# Reshaping a minibinder for a bacterial transposase domain

The target was a bacterial Tc1-like transposase DDE domain-containing protein, with this sequence: MELWAMDEHRVGLKPMVRRLWVPWWETPIAKVQWRYEWVWVWGFVHPASGQTYWWLLPRVNIQLFNQVLADFAQHFSLGQNKHVILTVDQAGWHTGQDIVLPEGLHLEFLPPYSPELQPAERLWSILDEPIANRTFENIFELEQLLCNRCCVLLKQPELIRGLTHFHWWQDAKA

The starting design was a 75-residue minibinder: MPRINRFSKSPEIALELLKLFPDEEVEIRALNFTLVKTSDGAEAIVSADASDEDIEEARRVFSEAGVKFYRAKRQ

Predicted structure:
């Protein structure tokens, strides 16, 4: 029985600020367009191995959570002979009555306000590294770069294991 | 148009995702295919690099659901 963690991370377009070269005695005039478009990165991690699994979604809700869980269970062949405990925070779409758990998948909830206990929190800085201090013309450009980043991280389990494997985080015996 | 990016192969789950966007155009990108729903219906394009087994599974599932199915040409 493997112990995994999962969390969601919202990434948005940065405000567009037109930077102008002006003499030092002039106040730069910048036109700012606030852009409130988001990509939700859903990250799964098995800290003992550094294995990851990713989704990029335009929003979060219980119905999407159910499909993501079904996909996870199918992808990793969970069922009677293979079980995963998935540790998540207490967000409303993780705790609602309409949640449908696939066979072999079990949720475990972190205490409130406990991000230091969530291995998936360690993913976000390394995920965001290639997008830091960049601006994008549209959400699709950001999305493509994030997809490419997820592909890179999928191939780096030793790095992920080093970032996420707390010494108390142990797979359970069957 | 909202876009979903998945790192799995399941065509069945892609079809279930379409039901969650009932009055919206949506693009669902998966490991081996892209499924697009528009006002005119749904189409699937399968990656040229997909295995024969994955192509046949996608063809079966999308055909049964009435989704037009195409395979991308290799370069």
């Amino acid at each position: 029985m493997e112990l995994w963690a999962m969390d969601e991370h919202r990434v948005g377009l940065k405000p567009m600020v037109r930077r102008l070269w002006v003499p030092w005695w002039e106040t730069p005039i910048a036109k700012v367009q606030w852009r409130y478009e988001w990509v939700w990165v859903w990250g799964f991690v098995h800290p003992a191995s550094g294995q990851t699994y990713w989704w990029l979604l335009p929003r979060v809700n219980i119905q999407l959570f159910n499909q993501v869980l079904a996909d996870f269970a199918q992808h990793f062949s969970l069922g009677q002979n293979k079980h995963v405990i998935l540790t998540v925070d207490q967000a409303g779409w993780h705790t609602g009555q309409d949640i449908v758990l696939p066979e072999g998948l079990h949720l475990e909830f972190l205490p409130p306000y406990s991000p230091e206990l969530q291995p998936a929190e360690r993913l976000w800085s390394i995920l965001d590294e290639p997008i830091a201090n960049r601006t994008f013309e549209n959400i699709f450009e950001l999305e493509q770069l994030l997809c490419n980043r997820c592909c890179v991280l999928l191939k780096q389990p030793e790095l992920i294991r080093g970032l996420t494997h707390f010494h108390w985080w142990q797979d359970a015996k069957a | 148009m909202p876009r979903i990016n998945r790192f799995s192969k399941s065509p069945e789950i892609a079809l279930e995702l379409l039901k969650l966007f009932p009055d919206e155009e949506v693009e669902i990108r998966a490991l081996n295919f892209t499924l697009v729903k528009t006002s005119d219906g749904a189409e699937a394009i399968v990656s040229a690099d997909a295995s024969d087994e994955d192509i046949e599974e996608a063809r079966r599932v999308f055909s049964e659901a009435g989704v037009k199915f195409y395979r991308a040409k290799r370069q």

The site spanned a target strand, from Tyr53 to Leu57, the loop holding Pro58 and Arg59, and two helical stretches. One helical surface presented Gln63, Leu64, Gln67, Asp71 and Gln74, while the other offered Phe140, Glu143, Gln144 and several cysteines. The binder's first strand paired with the target's backbone at Leu56, and its first helix lay against the target's Trp55 and the helix carrying Gln67.

All structures and binding outcomes here came from computer models, not experiments. Each step was compared with the parent sequence, meaning the best design up to that point.

## Step 1: Arg29 to Leu

Swapping Arg29 to Leu was predicted to weaken binding sharply. From the binder's second strand, the arginine had hydrogen bonded to the target's Gln144. Leucine, shorter and nonpolar, made no lasting contact with the target, suggesting that this position needed reach and a hydrogen bond donor. Arg29 stayed.

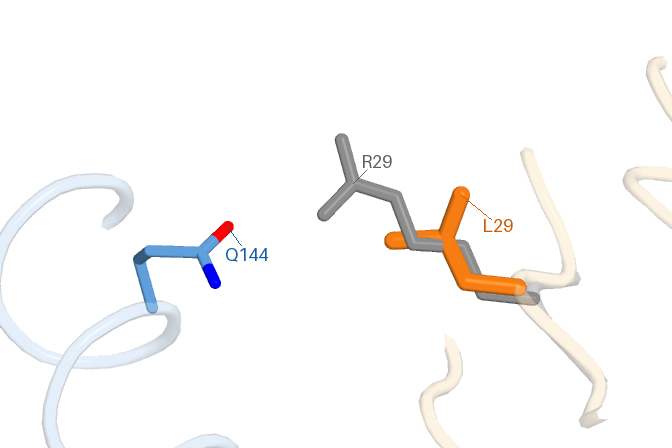
Arg29 to Leu near the target's Gln144, with the old side chain in gray, the new one in orange and target residues in blue. Dashes in these pictures mark polar contacts in a single prediction; the discussion ignores those that don't recur across predictions.

## Step 2: Phe7 to Leu and Ser8 to Trp

Changing Phe7 to Leu and Ser8 to Trp was predicted to destabilize the complex severely. In this binder loop, Phe7 had rested against the target's Trp54, Cys147, Cys150 and Cys151, while Ser8 hydrogen bonded to Tyr53 and Asp71. The variant could not be placed reliably on the target. Lost aromatic packing or crowding by tryptophan could have been responsible, and both swaps were dropped.

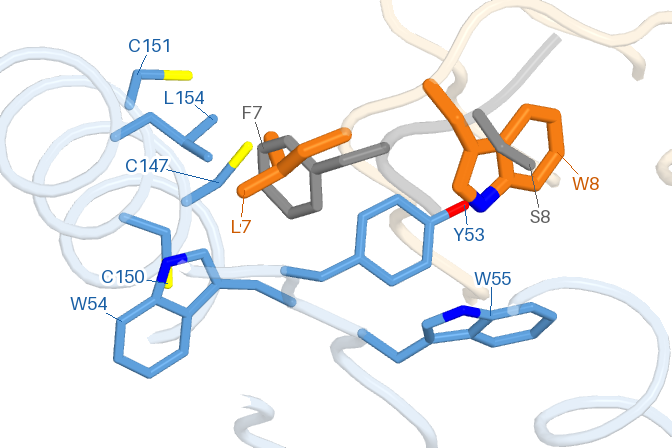
Phe7 to Leu and Ser8 to Trp among target residues including Tyr53, Trp54, Cys147 and Cys150.

## Step 3: Leu17 to Gln

Leu17 to Gln was predicted to impair binding greatly. The leucine, on the binder's first helix, had packed against the target's Trp55 and Gln67. With glutamine, the binding arrangement became uncertain. A polar amide was probably a poor replacement for a hydrocarbon beside the tryptophan ring, and the parent sequence kept its leucine.

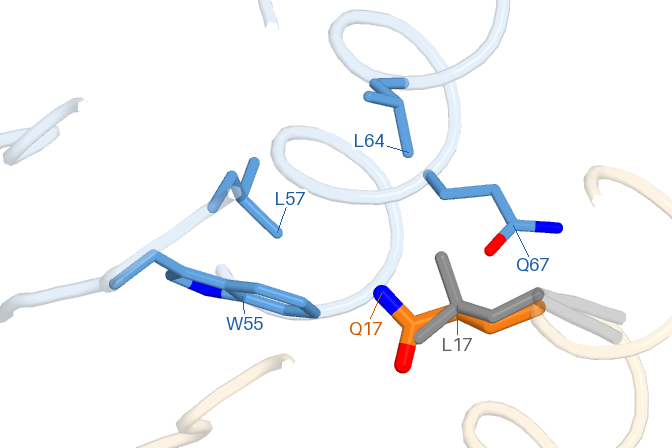
Leu17 to Gln beside the target's Trp55, Leu57, Leu64 and Gln67.

## Step 4: Asn5 to His

Replacing Asn5 with His was predicted to strengthen binding. Asn5, in the binder's first strand, had made a backbone hydrogen bond with the target's Leu56, touched Leu56 and Cys147, and hydrogen bonded to Glu143. Histidine preserved all of this and also packed against Glu143. Its ring may have filled the space better while remaining polar. His5 joined the parent sequence.

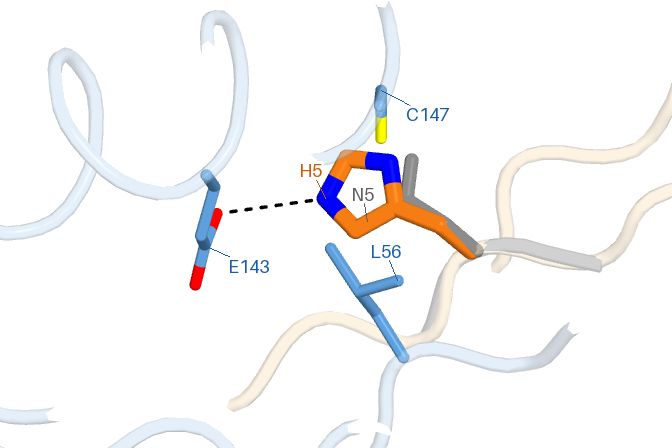
Asn5 to His with the target's Leu56, Glu143 and Cys147.

## Step 5: Arg3 to Lys and Leu17 to Met

Together, Arg3 to Lys and Leu17 to Met were predicted to diminish binding substantially. On the binder's first strand, Lys3 still touched the target's Phe140 but lost arginine's salt bridge to Glu143, and the binder's His5 lost its hydrogen bond to that glutamate too. Met17 added the target's Leu64 to leucine's contacts, and the binder's Ile13 reached Trp55. The extra packing may not have made up for the polar losses, though the two swaps could not be separated. Neither was kept.

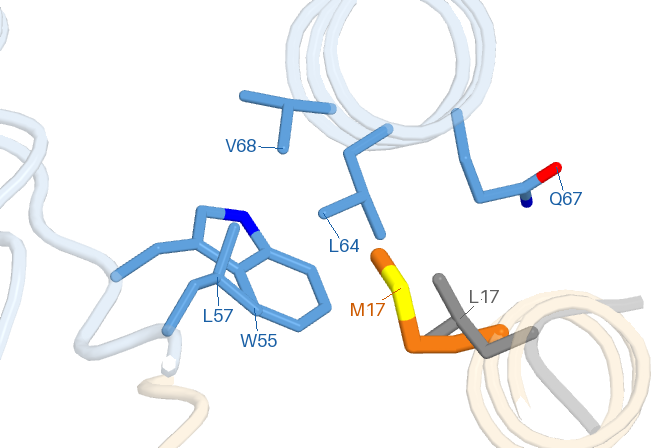
Leu17 to Met against the target's Trp55, Leu64 and Gln67.

## Step 6: Phe21 to Ala

Trimming Phe21 to Ala was predicted to weaken binding by a wide margin. From the loop after the binder's first helix, the ring had covered the target's Pro58, Arg59 and Leu64. Alanine held none of these contacts, and the salt bridge from the binder's Glu24 to Arg59 also disappeared. Although the binder's Phe7 gained contact with Trp55, the ring at 21 appeared to anchor this end of the interface, and it was retained.

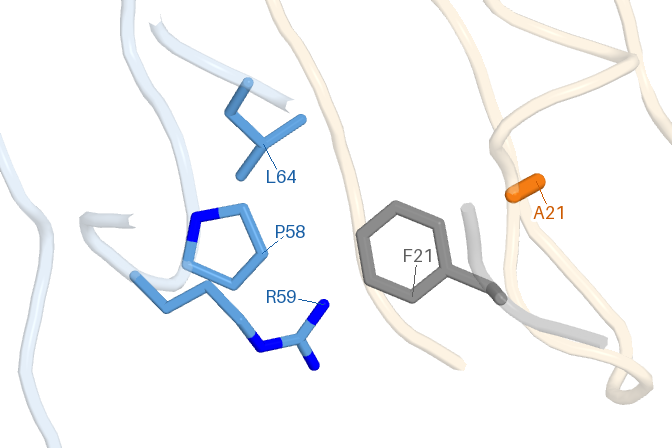
Phe21 to Ala facing the target's Pro58, Arg59 and Leu64.

## Step 7: Ser10 to Asp and Glu24 to Gln

The pairing of Ser10 to Asp and Glu24 to Gln was predicted to destabilize the complex markedly. Both were binder loop residues, with Ser10 hydrogen bonding to the target's Gln74 and Glu24 forming the salt bridge to Arg59. No dependable model of the complex emerged. One swap added a negative charge and the other removed one, and either could have done the damage. Both were discarded.

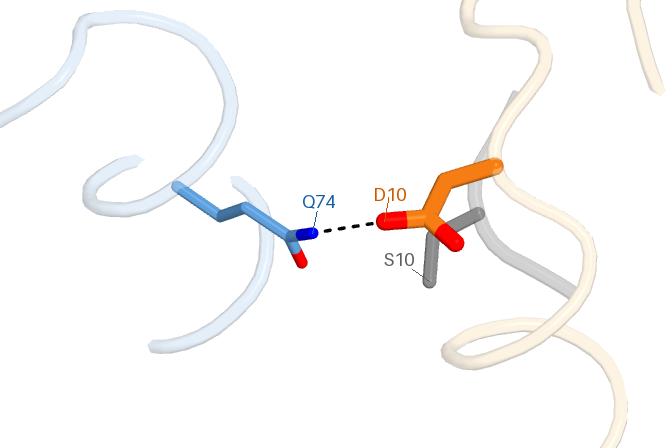
Ser10 to Asp next to the target's Gln74.

## Step 8: Ser8 to Gly

Ser8 to Gly was predicted to improve binding. Serine had hydrogen bonded to the target's Tyr53 and Asp71, whereas glycine bonded only to Tyr53, through its backbone. The contacts alone did not explain the gain. Glycine can adopt backbone angles that other residues cannot, so it may have let the binder loop settle more comfortably. Gly8 was carried forward alongside His5.

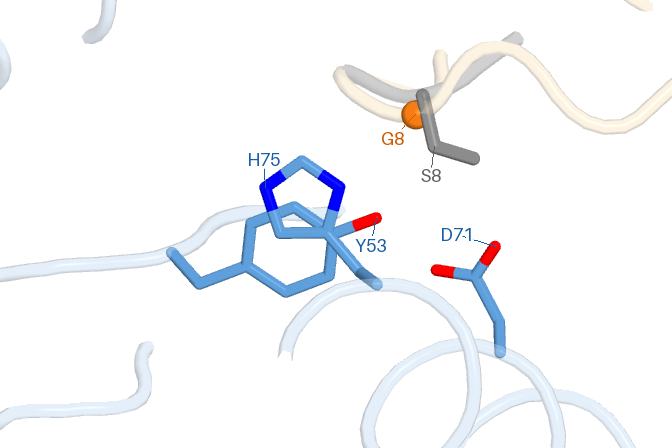
Ser8 to Gly near the target's Tyr53, Asp71 and His75.

## Step 9: Leu17 to Phe

Enlarging Leu17 to Phe was predicted to impair binding heavily. The ring kept the target's Trp55 and Gln67 and also reached Leu57, Leu64 and Val68. Around it, the binder's Ile13 traded the target's Ala70 for Gln74, Leu20 gained Gln67 as Glu16 lost it, and His5 lost its hydrogen bond to Glu143. These changes suggested that the bulkier side chain had nudged the helix out of position. The swap was rejected.

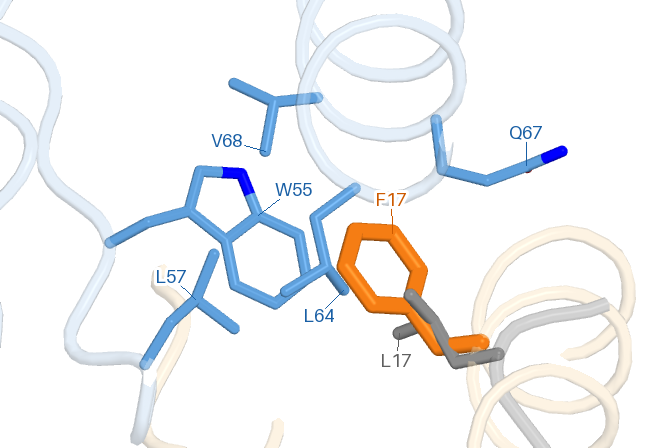
Leu17 to Phe among the target's Trp55, Leu57, Leu64, Gln67 and Val68.

## Step 10: Arg3 to Tyr

On its own, Arg3 to Tyr was predicted to diminish binding steeply. Tyrosine packed against the target's Phe140 and Glu143, as arginine had, but could not form the salt bridge. That pointed to the charge pairing with Glu143 as an important part of this position's role. Arg3 remained.

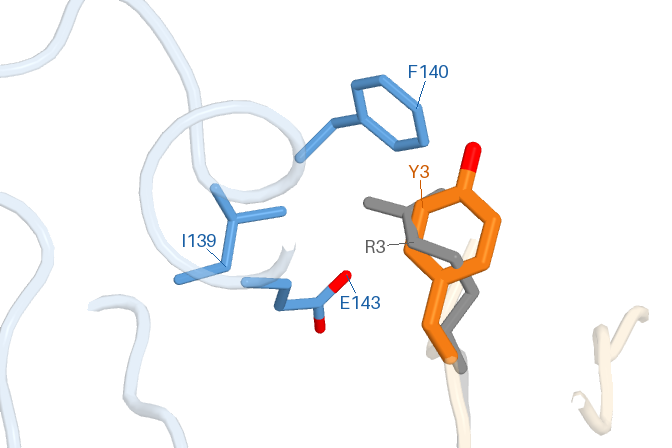
Arg3 to Tyr beside the target's Ile139, Phe140 and Glu143.

## Step 11: Ile13 to Tyr and Phe21 to Tyr

Combining Ile13 to Tyr with Phe21 to Tyr was predicted to weaken binding drastically. Ile13, on the binder's first helix, had sat against the target's Ala70 and Asp71, and Phe21 against Pro58, Arg59 and Leu64. The variant had no trustworthy docked position. Added bulk at 13 or a hydroxyl at 21 might have disturbed the fit, and neither swap survived.

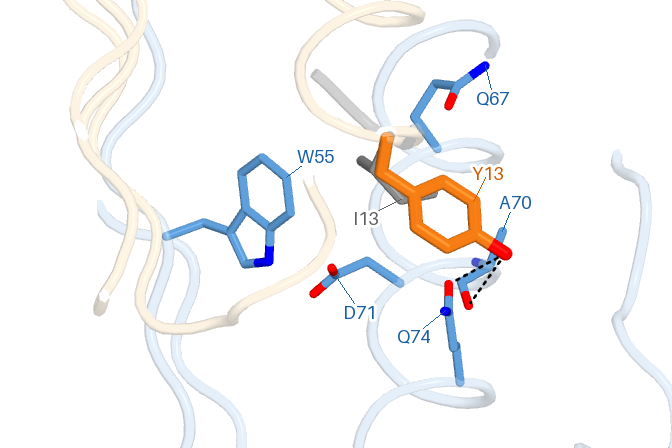
Ile13 to Tyr near the target's Trp55, Ala70, Asp71 and Gln74.

## Step 12: Arg6 to Met and Glu16 to Ala

Arg6 to Met and Glu16 to Ala were jointly predicted to boost binding. On the binder's first strand, Met6 kept arginine's contact with the target's Trp55 but gave up the salt bridge to Asp71. On the helix, Ala16 only grazed the target's Gln67, where glutamate had packed. The binder's Phe7 and Ile13 both gained contact with Trp55, so closer nonpolar packing around that ring may have outweighed the losses. Neither swap could take the credit alone, and both entered the parent sequence.

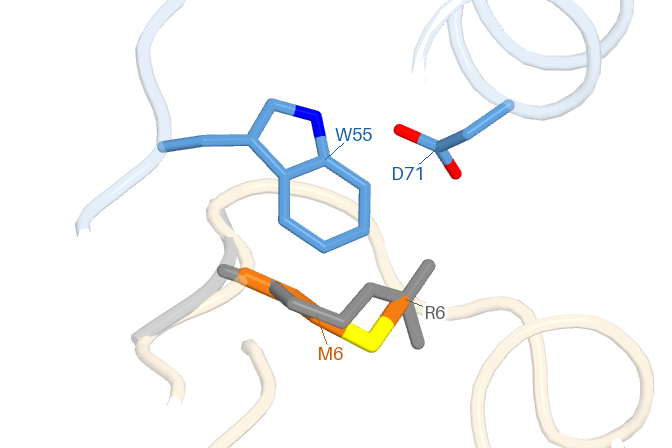
Arg6 to Met with the target's Trp55 and Asp71.

## Step 13: Leu17 to Phe and Leu20 to Met

Leu17 to Phe, this time with Leu20 to Met, was predicted to destabilize the complex considerably. Phe17 again spread onto the target's Leu57, Leu64 and Val68, while Met20, on the same helix, added Gln67 to its contacts with Gln63 and Leu64. However, the binder's Gly8 and Ser10 lost their hydrogen bonds to Tyr53 and Gln74, and Ile13 left Ala70. Step 9 suggested that phenylalanine could account for the drop by itself. Both leucines stayed.

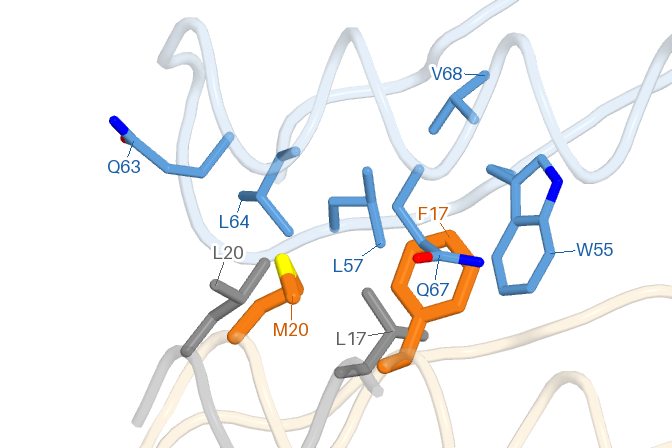
Leu17 to Phe and Leu20 to Met against target residues including Trp55, Gln63, Leu64 and Gln67.

## Step 14: Arg3 to Lys and Leu20 to Lys

Swapping Arg3 to Lys and Leu20 to Lys was predicted to impair binding severely. Lys3 touched the target's Phe140 but again failed to pair with Glu143, hinting that arginine's reach and shape mattered as well as its charge. Lys20 kept the target's Gln63 but exchanged nonpolar Leu64 for Gln67. Either loss could have contributed, and the pair was set aside.

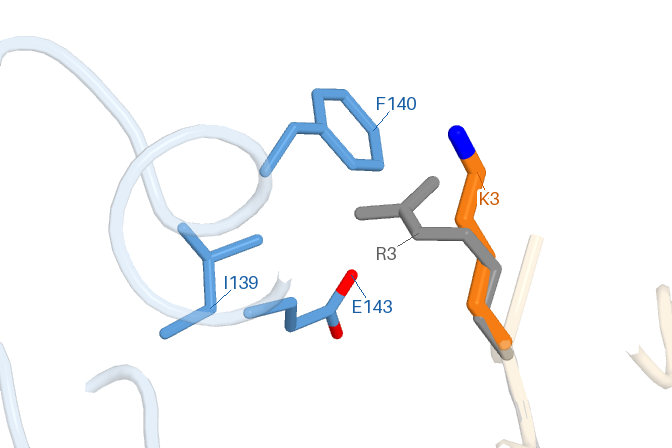
Arg3 to Lys near the target's Ile139, Phe140 and Glu143.

## Step 15: Phe7 to Tyr and Leu17 to Val

Phe7 to Tyr with Leu17 to Val was predicted to leave binding about the same. Tyr7 kept the target's Trp54, Cys150 and Leu154, gained Cys151, and lost Trp55 and Leu56. It also replaced packing against Cys147 with a hydrogen bond to that residue's backbone. Val17 held leucine's contacts with Trp55 and Gln67, and the binder's Ala16 came against Gln67. Both swaps seemed tolerable, although opposing effects could have cancelled. The parent sequence was unchanged.

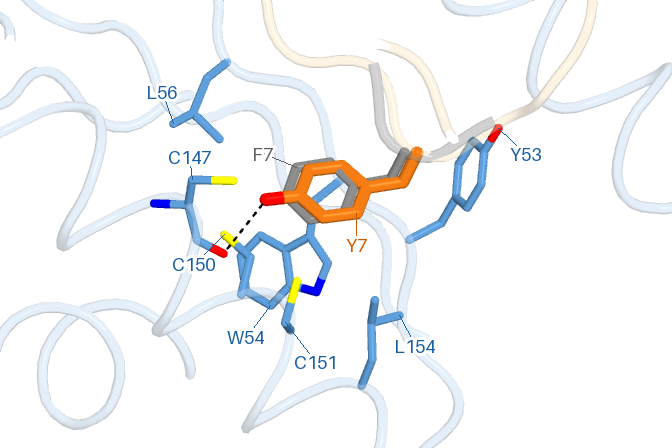
Phe7 to Tyr among target residues including Trp54, Cys147, Cys150, Cys151 and Leu154.

## Step 16: Leu20 to Arg and Glu24 to Ile

Leu20 to Arg and Glu24 to Ile were together predicted to diminish binding greatly. Arg20 touched the target's Gln63 but lost Leu64. Ile24 could not replace the salt bridge to Arg59 and had no consistent target contact, and the binder's Arg3 also lost its bridge to Glu143. Both the packing and the charge pairs may have mattered. Neither swap was adopted.

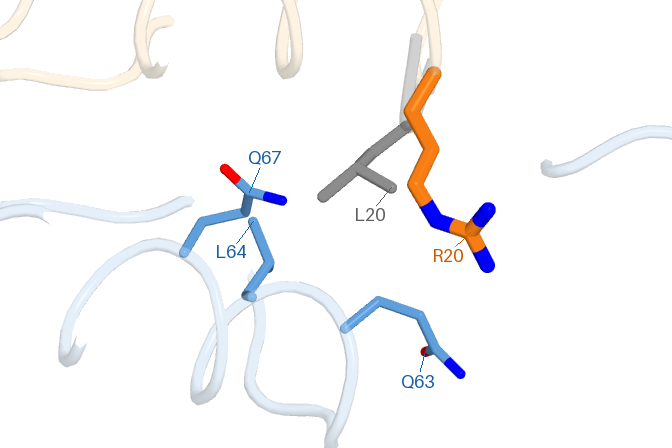
Leu20 to Arg facing the target's Gln63, Leu64 and Gln67.

## What this target wants from a binder

The best design came from step 12 and carried Asn5 to His, Arg6 to Met, Ser8 to Gly and Glu16 to Ala. It was predicted to bind far more strongly than the starting design, with a confidently modelled interface.

Its sequence was: MPRIHMFGKSPEIALALLKLFPDEEVEIRALNFTLVKTSDGAEAIVSADASDEDIEEARRVFSEAGVKFYRAKRQ

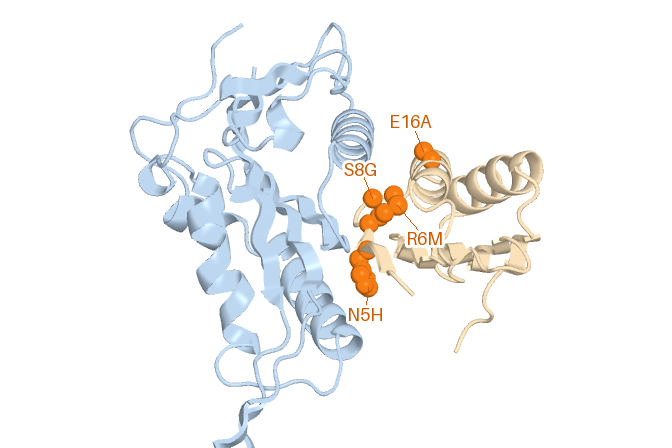
The final complex, with the target in pale blue, the binder in pale orange and the side chains changed from the start as orange spheres.

The predictions favored a nonpolar cluster around the target's Trp55, supplied by the binder's Ile4, Met6, Phe7, Ile13 and Leu17. Position 17 seemed to need a compact hydrophobic side chain, as leucine and possibly valine suited it, while glutamine and phenylalanine did not. Aromatic rings at binder positions 7 and 21 covered the target's cysteine-rich patch and its Pro58 loop, and Leu20 met the target's Leu64.

Around that core, the models favored the binder's Arg3 pairing with Glu143 and Arg29 bonding to Gln144. Glu24 pairing with the target's Arg59 also looked worth keeping, though it was never changed alone. Glycine suited binder position 8, and histidine suited position 5, where the backbone bond to the target's Leu56 persisted in the final model although the Glu143 contacts did not.

The predictions argued against shrinking Phe21, replacing Arg3 or Arg29, and putting bulk or polarity at binder position 17. Positive charges at 20 also fared poorly, but only ever appeared with other swaps. Extra contacts were no guarantee of stronger predicted binding, and the salt bridge to the target's Asp71 could be given up in a design that packed more fully around Trp55.